Interviewer: This site on a bacterial amino acid-binding protein sets exposed hydrophobic side chains among charged loops. How does an antibody Fv satisfy both?

The target: MKIKQVSIFIENKAGTLSAPCKLLSDAGINIVTLCLADTNDFGIMRLIVKDWQKAKKLLESKDYAVKITDVVAIEVEDRPGGLASILSVLEKSKLNVEYMYAFTSGKNGRAVLVFCFENPDEAVQILSSKGINVLGETHIFQK

The starting Fv: VH: EVQLLESGGGLVQPGGSLRLSCAASGLTIRSSRMTWVRQAPGKGLEWVSGIKSGSDTTYYADSVKGRFTISRDNSKNTLYLQMNSLRAEDTAVYYCAKFSVRRQPIEYWGQGTLVTVSS VL: DIQMTQSPSSLSASVGDRVTITCRSSQGKIYFVAWYQQKPEKAPQSLIYANDRLSSGVPSRFSGSGSGTDFTLTISNLQPEDFATYYCQQARFGSSTFGGGTKVEIK

Predicted complex (target, then binder):
Amino acid sequence: MKIKQVSIFIENKAGTLSAPCKLLSDAGINIVTLCLADTNDFGIMRLIVKDWQKAKKLLESKDYAVKITDVVAIEVEDRPGGLASILSVLEKSKLNVEYMYAFTSGKNGRAVLVFCFENPDEAVQILSSKGINVLGETHIFQK
Amino acid sequence: EVQLLESGGGLVQPGGSLRLSCAASGLTIRSSRMTWVRQAPGKGLEWVSGIKSGSDTTYYADSVKGRFTISRDNSKNTLYLQMNSLRAEDTAVYYCAKFSVRRQPIEYWGQGTLVTVSS
Amino acid sequence: DIQMTQSPSSLSASVGDRVTITCRSSQGKIYFVAWYQQKPEKAPQSLIYANDRLSSGVPSRFSGSGSGTDFTLTISNLQPEDFATYYCQQARFGSSTFGGGTKVEIK
């Protein structure tokens, strides 16, 4: 149960964030969550959207190179120690996390985090076997 | 139509200096990431230097750092490479090129200009 | 400090053949690879960008693939004009590096 992340590459200067966001907005594509990562040289805008195939096509039509990455959505207790508990399981399972960021929605005292693993298929299998709630597309794009 | 036109190459003695020029048409140097790439005779391509769009942040390969300076003149829409303390291993065809962060590689190449460093 | 190892360094092939050129990164944090074609006495020309997208005017017999550290250029149905040298490039602007090149020769 993996989800797709859309990434594009932008200059570190004024005005470069708004253009791709407006492009997606004008096409009716809602950005559910995002992360802007900084490199030494340029920015990486990472996006979670429902119709990632439409987003990819649209961004490519404006000459954006688009990278699609498999990421894993993990439900975490929204309480002290909730994240630490999940991170402890990841460490003990020797799962390499490349990065993570928050999802914008949470319900019933639970939050959702997006994780990029070195091996996402292995991560899903191990986390599911340990009873950790891994969320699929139907869960994260509904409600 | 985009064109990049290099000039200023020639024969120079070791320790000498040259300035290469790249005149651009169909694109604006000020708003473009520009780079120099060289190719020694019979060898592969080597990235040399780059300059960011909008800012004057510059980058250099270790082999040329401290000896070469990339710059631009926005009023003439021209990119420059000042080459000082030239060595025999700097002998190459030098290409001016435009880089795109959005697309992420070189979009346009110039024709090249030959620099020969020889006694 | 990313090295791009391109293989083979040369190959011989006939018109109509399918050829495959590989490019391997020393590090797994490359976002995109580009491919260039260079004919003798000519400037390089963009062939593939963003791993698998054809540059304008490039025939569909060219294709790119790969991710992570391993990238591939494939030429299906090799034509006489395809005998050239091919370069891959990883393109972090301030630290861009090229592969060593692959010369494709007529058999």

Designer: Through its loops, with all structures and binding effects here computed, not measured. Numbering runs sequentially along each chain. H: and L: mark the antibody's heavy and light chains; target residues have no prefix. Each mutant is built on and compared with the template, the best design so far.

Interviewer: H:Arg102, in CDR-H3, lies against Tyr64 and hydrogen-bonds to the Lys62 and Ala65 backbones. Assume H:p.Arg102His were introduced. Is binding predicted to drop?

Designer: Yes, sharply, and no reliable pose emerges. A short, rigid ring probably cannot reach the Lys62 backbone.

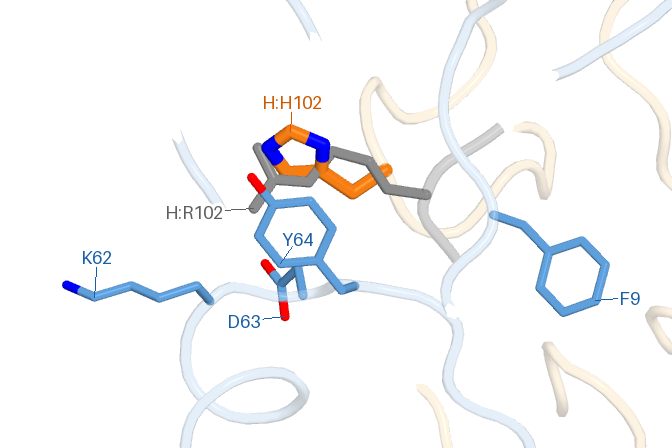
H:p.Arg102His near Lys62, Asp63 and Tyr64, with the old side chain gray, the new orange and target residues blue. Each close-up shows one of several predicted models, with close polar atoms joined by dashes; the text goes by what most predictions agree on, which may be fewer bonds.

Interviewer: H:Arg33, in CDR-H1, forms salt bridges with Glu11 and Asp41. What's the predicted outcome of H:p.Arg33Tyr?

Designer: An improvement, giving a new template. Tyrosine loses both bridges but still rests on Glu11 and bonds to the Asp41 backbone, while L:Phe93 gains contact with Asp41. Fit may matter more than charge here.

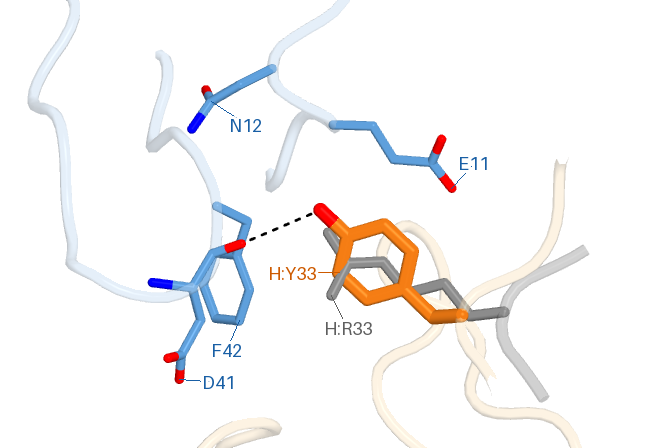
H:p.Arg33Tyr beside Glu11 and Asp41.

Interviewer: Besides H:Arg102, take H:Gln104, against Phe9 and Phe42, and L:Phe32, against Phe9 and Ala65 through Lys67. Classify the predicted effect of H:p.Arg102Gln/H:p.Gln104Leu/L:p.Phe32Leu on binding.

Designer: Increased, so all three carry forward. H:Gln102 keeps arginine's contacts and adds a hydrogen bond to the Asp63 backbone. H:Leu104 offers both phenylalanines a plausibly better, nonpolar partner, while L:Leu32 loses Val66. No mutation can take sole credit.

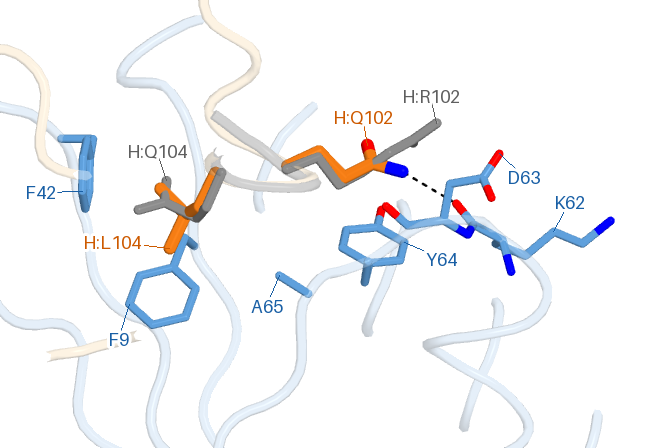
H:p.Arg102Gln/H:p.Gln104Leu among Phe9, Phe42 and Lys62 through Ala65.

Interviewer: H:Lys52 bonds to the Asn40 backbone, L:Leu32 touches Phe9, Ala65 and Lys67, and L:Arg92 grazes Asp41. Would H:p.Lys52Asn/L:p.Leu32Trp/L:p.Arg92Ser strengthen the grip?

Designer: No, the predicted grip is far weaker, with no dependable pose. Tryptophan may crowd its neighbours, or losing two positive charges near Asp41 may hurt.

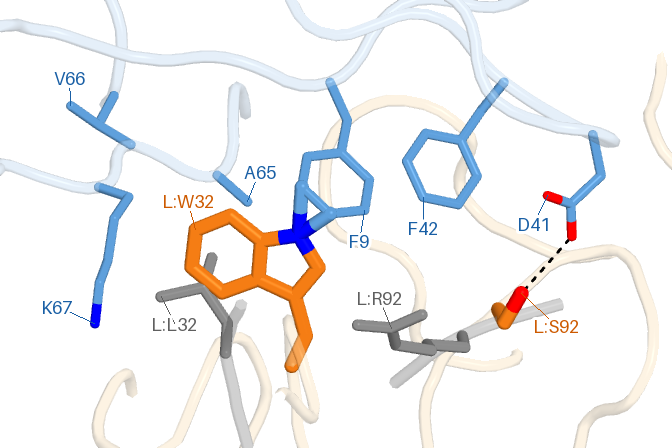
L:p.Leu32Trp/L:p.Arg92Ser with Phe9, Asp41 and Lys67.

Interviewer: The backbone of L:Gly94, in CDR-L3, hydrogen-bonds to Asp41. With L:p.Gly94Pro, is binding predicted to drop?

Designer: Yes, steeply. That bond disappears, and H:Phe99 and H:Leu104 leave Phe42. Proline has no amide hydrogen to donate and restricts the backbone, which likely explains it.

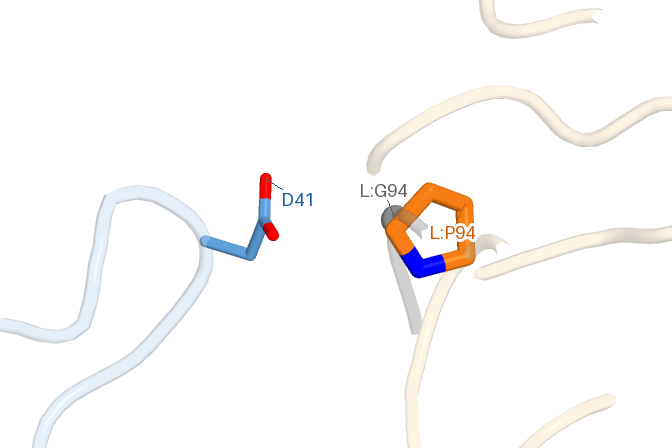
L:p.Gly94Pro beside Asp41.

Interviewer: H:Tyr59, in CDR-H2, bonds to the Asn40 backbone. What's the predicted outcome of H:p.Tyr59Trp?

Designer: No meaningful shift; the template stays. Tryptophan leans on Asp41 instead, and H:Lys52 also releases Asn40. Those bonds seem dispensable, or the new packing compensates.

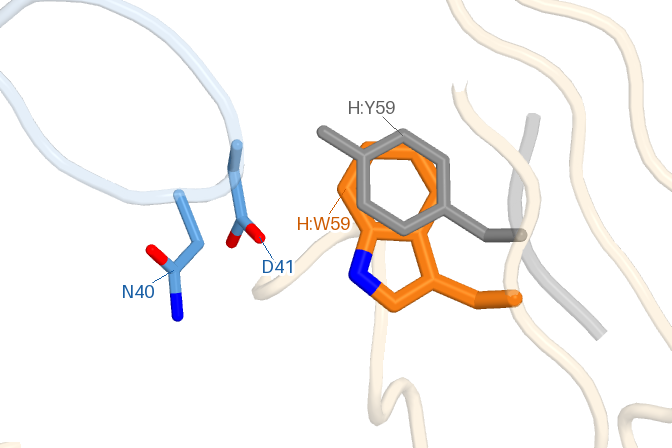
H:p.Tyr59Trp near Asn40 and Asp41.

Interviewer: H:Tyr33 bonds to the Asp41 backbone, L:Tyr31 covers Phe9 and Ile44, and L:Arg53 pairs with Glu60. How would you classify H:p.Tyr33Phe/L:p.Tyr31Val/L:p.Arg53Asn?

Designer: Predicted binding is greatly decreased, and the pose is uncertain. A hydroxyl, hydrophobic reach and a salt bridge go together, so any could be responsible.

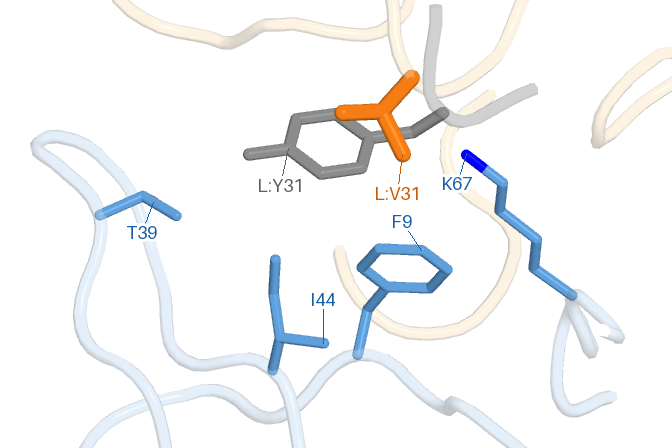
L:p.Tyr31Val near Phe9, Ile44 and Lys67.

Interviewer: H:Tyr59 holds Asn40, H:Gln102 holds Lys62 through Ala65, and L:Ile30 brushes Lys67. Would H:p.Tyr59Phe/H:p.Gln102Tyr/L:p.Ile30Asn strengthen binding?

Designer: No, it is predicted to weaken greatly, without a trustworthy pose. As with histidine, a ring at H:102 may fit badly, though this mutant doesn't isolate it.

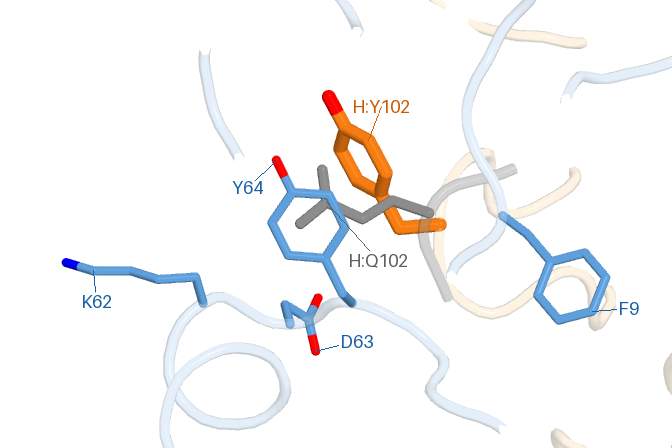
H:p.Gln102Tyr near Lys62, Asp63 and Tyr64.

Interviewer: L:Phe93 rests on Asp41 and bonds to it through its own backbone. Assume L:p.Phe93Asn. Is binding predicted to drop?

Designer: Yes, heavily, and no convincing pose remains. Asparagine could make the same backbone bond, so the ring probably matters, for packing or loop shape.

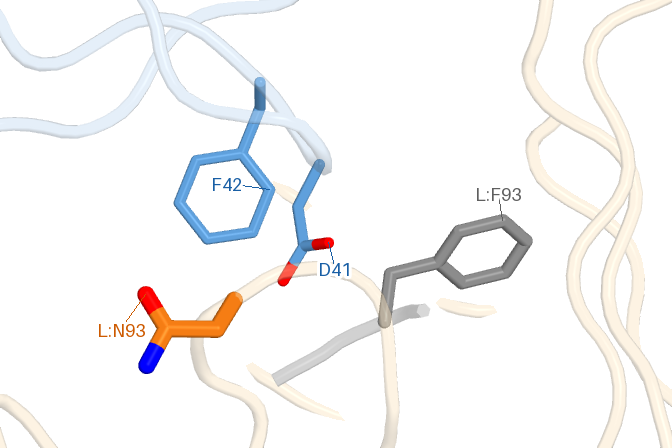
L:p.Phe93Asn, overlaid on the template's pose, beside Asp41 and Phe42.

Interviewer: H:Val101 nestles among Phe9, Ile10, Glu11 and Phe42. What's the predicted outcome of H:p.Val101Ile?

Designer: A large reduction. Isoleucine retains Glu11 and Phe42 but loses Phe9 and Ile10. The hollow seems too snug for one extra carbon.

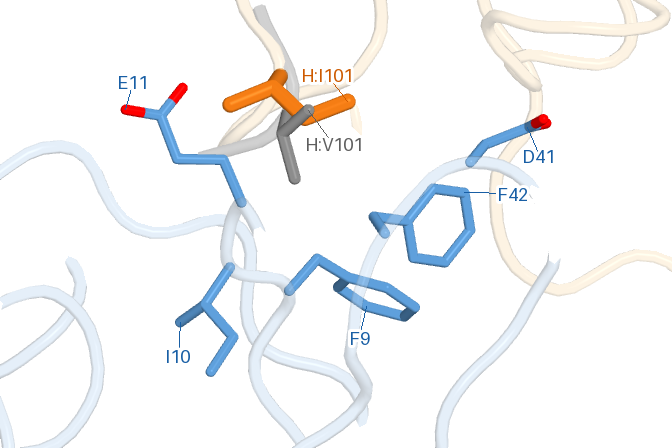
H:p.Val101Ile among Phe9, Ile10, Glu11 and Phe42.

Interviewer: L:Ala50, in CDR-L2, sits against Ala65. Classify the predicted effect of L:p.Ala50Tyr.

Designer: Binding is strongly decreased, with no settled pose. Where two alanines meet, there is probably no room for a ring.

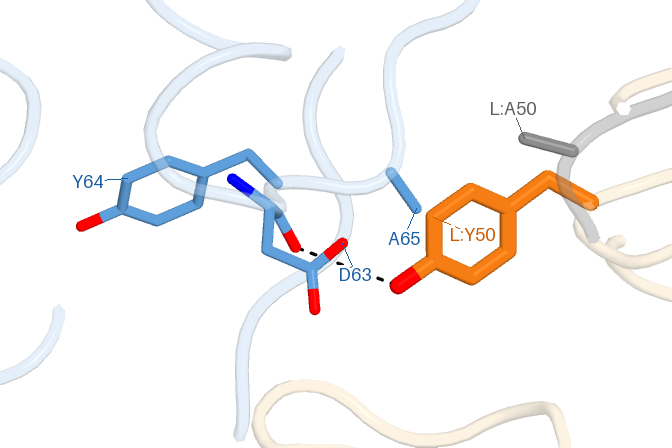
L:p.Ala50Tyr near Asp63, Tyr64 and Ala65.

Interviewer: H:Pro105, in CDR-H3, makes no lasting target contact. Would H:p.Pro105Ile strengthen the grip?

Designer: Yes, it is predicted to, and this becomes the template. Isoleucine makes no lasting contact either, and H:Phe99 loses Phe42, so contacts don't explain the gain. Perhaps the loop settles more easily without proline.

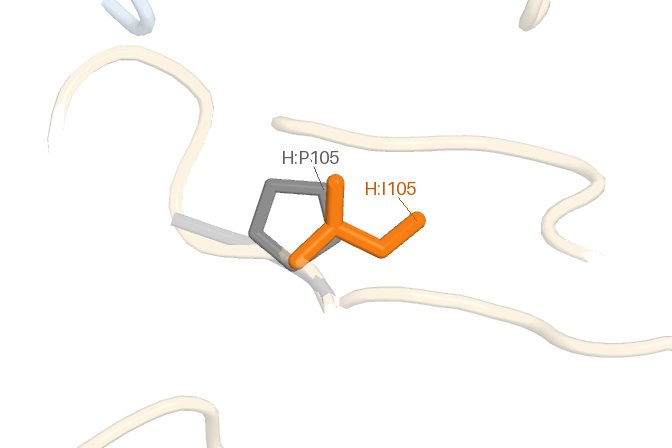
H:p.Pro105Ile, with no target residue near enough to draw.

Interviewer: H:Lys52 reaches Asn40, H:Leu104 meets Phe9 and Phe42, and L:Ala50 meets Ala65. With H:p.Lys52Val/H:p.Leu104Phe/L:p.Ala50Asp, is binding predicted to drop?

Designer: Yes, by a lot, leaving no credible pose. Aspartate puts charge and bulk into an apparently tight spot, but the larger phenylalanine or missing lysine could also be responsible.

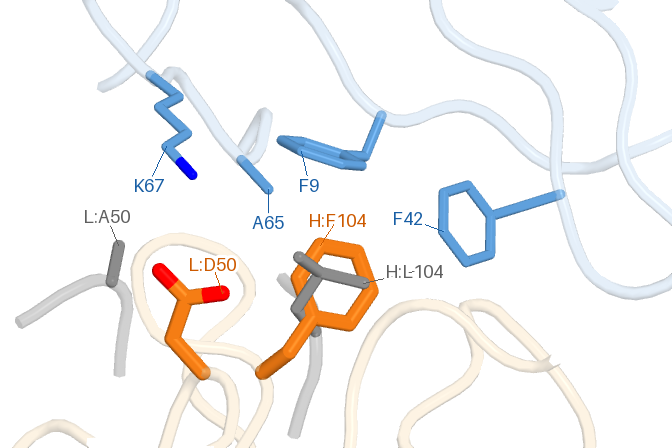
H:p.Leu104Phe/L:p.Ala50Asp near Phe9, Phe42 and Ala65.

Interviewer: L:Tyr31, in CDR-L1, covers Phe9, Phe42 and Ile44, and its backbone bonds to Lys67. What's the predicted outcome of L:p.Tyr31Leu?

Designer: Little change, so tyrosine stays. Leucine loses Ile44 but keeps the rest, suggesting that aromaticity is optional.

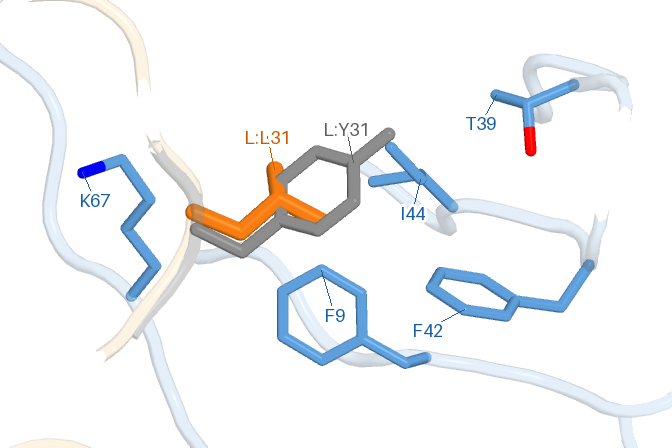
L:p.Tyr31Leu near Phe9, Phe42, Ile44 and Lys67.

Interviewer: Return to H:Tyr59 and its Asn40 bond. Classify the predicted effect of H:p.Tyr59Thr.

Designer: Essentially unchanged, and not carried forward. Threonine makes no steady contact. With large and small replacements both tolerated, this position probably contributes little.

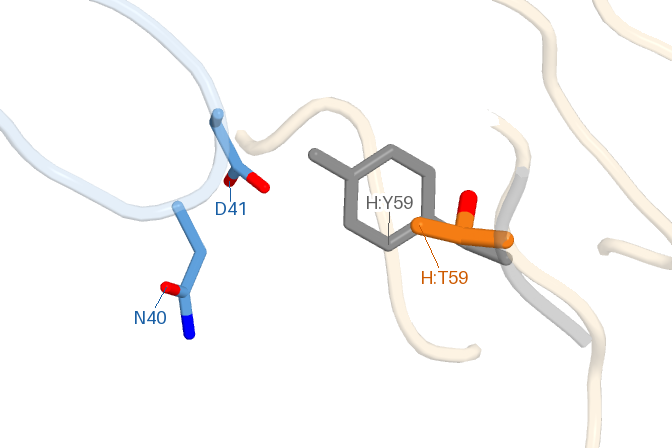
H:p.Tyr59Thr near Asn40 and Asp41.

Interviewer: Again at L:Tyr31, over Phe9, Phe42 and Ile44, would L:p.Tyr31Met strengthen the grip?

Designer: No, predicted binding stays roughly level, and the template stands. Methionine loses Ile44 and the Lys67 bond, and L:Leu32 slips off Ala65 and Lys67. Covering the two phenylalanines appears sufficient.

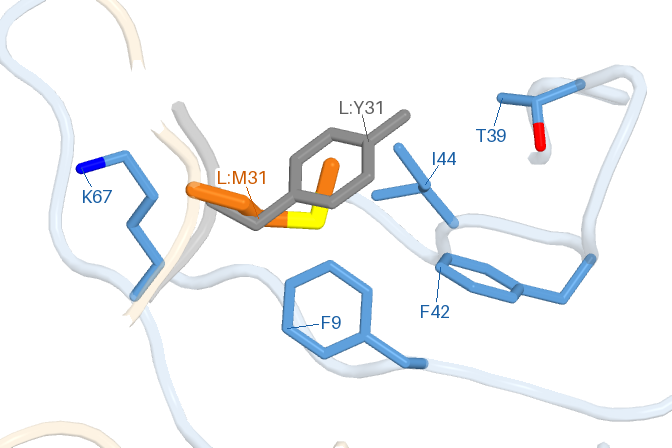
L:p.Tyr31Met near Phe9, Phe42, Ile44 and Lys67.

Interviewer: Which design is best overall?

Designer: The one carrying H:p.Arg33Tyr/H:p.Arg102Gln/H:p.Gln104Leu/H:p.Pro105Ile/L:p.Phe32Leu. It is predicted to bind far better than the start, with a confidently modelled interface.

Its sequence: VH: EVQLLESGGGLVQPGGSLRLSCAASGLTIRSSYMTWVRQAPGKGLEWVSGIKSGSDTTYYADSVKGRFTISRDNSKNTLYLQMNSLRAEDTAVYYCAKFSVQRLIIEYWGQGTLVTVSS VL: DIQMTQSPSSLSASVGDRVTITCRSSQGKIYLVAWYQQKPEKAPQSLIYANDRLSSGVPSRFSGSGSGTDFTLTISNLQPEDFATYYCQQARFGSSTFGGGTKVEIK

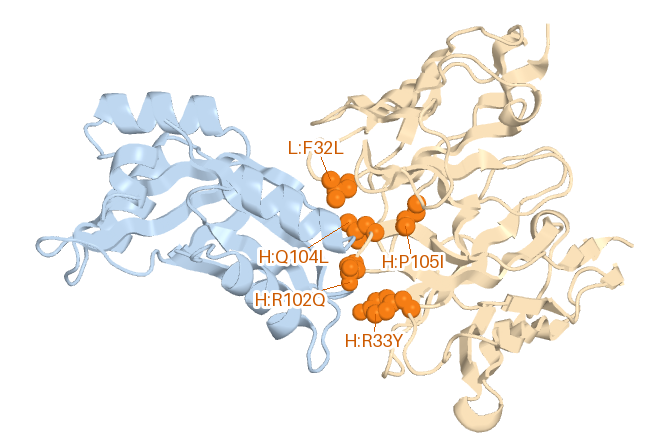
The final complex, target pale blue and binder pale orange, with mutated side chains as orange spheres.

Interviewer: So what does this target want?

Designer: The predictions favor closely fitted nonpolar cover over Phe9 and Phe42: valine at H:101, leucine at H:104, and tyrosine, leucine or methionine at L:31. Around Glu11 and Asp41 they favor tyrosine at H:33, phenylalanine at L:93 and glycine's backbone bond at L:94. The stretch from Lys62 to Ala65 suits a slender hydrogen-bonding side chain such as glutamine at H:102, with a small alanine at L:50. Behind the interface, isoleucine is preferred to proline at H:105, while H:59 is permissive. L:Leu32 and the L:Arg53 salt bridge to Glu60 remain, though neither is tested alone. The predictions argue against extra bulk at H:101 or L:50, rings at H:102, asparagine at L:93 and proline at L:94.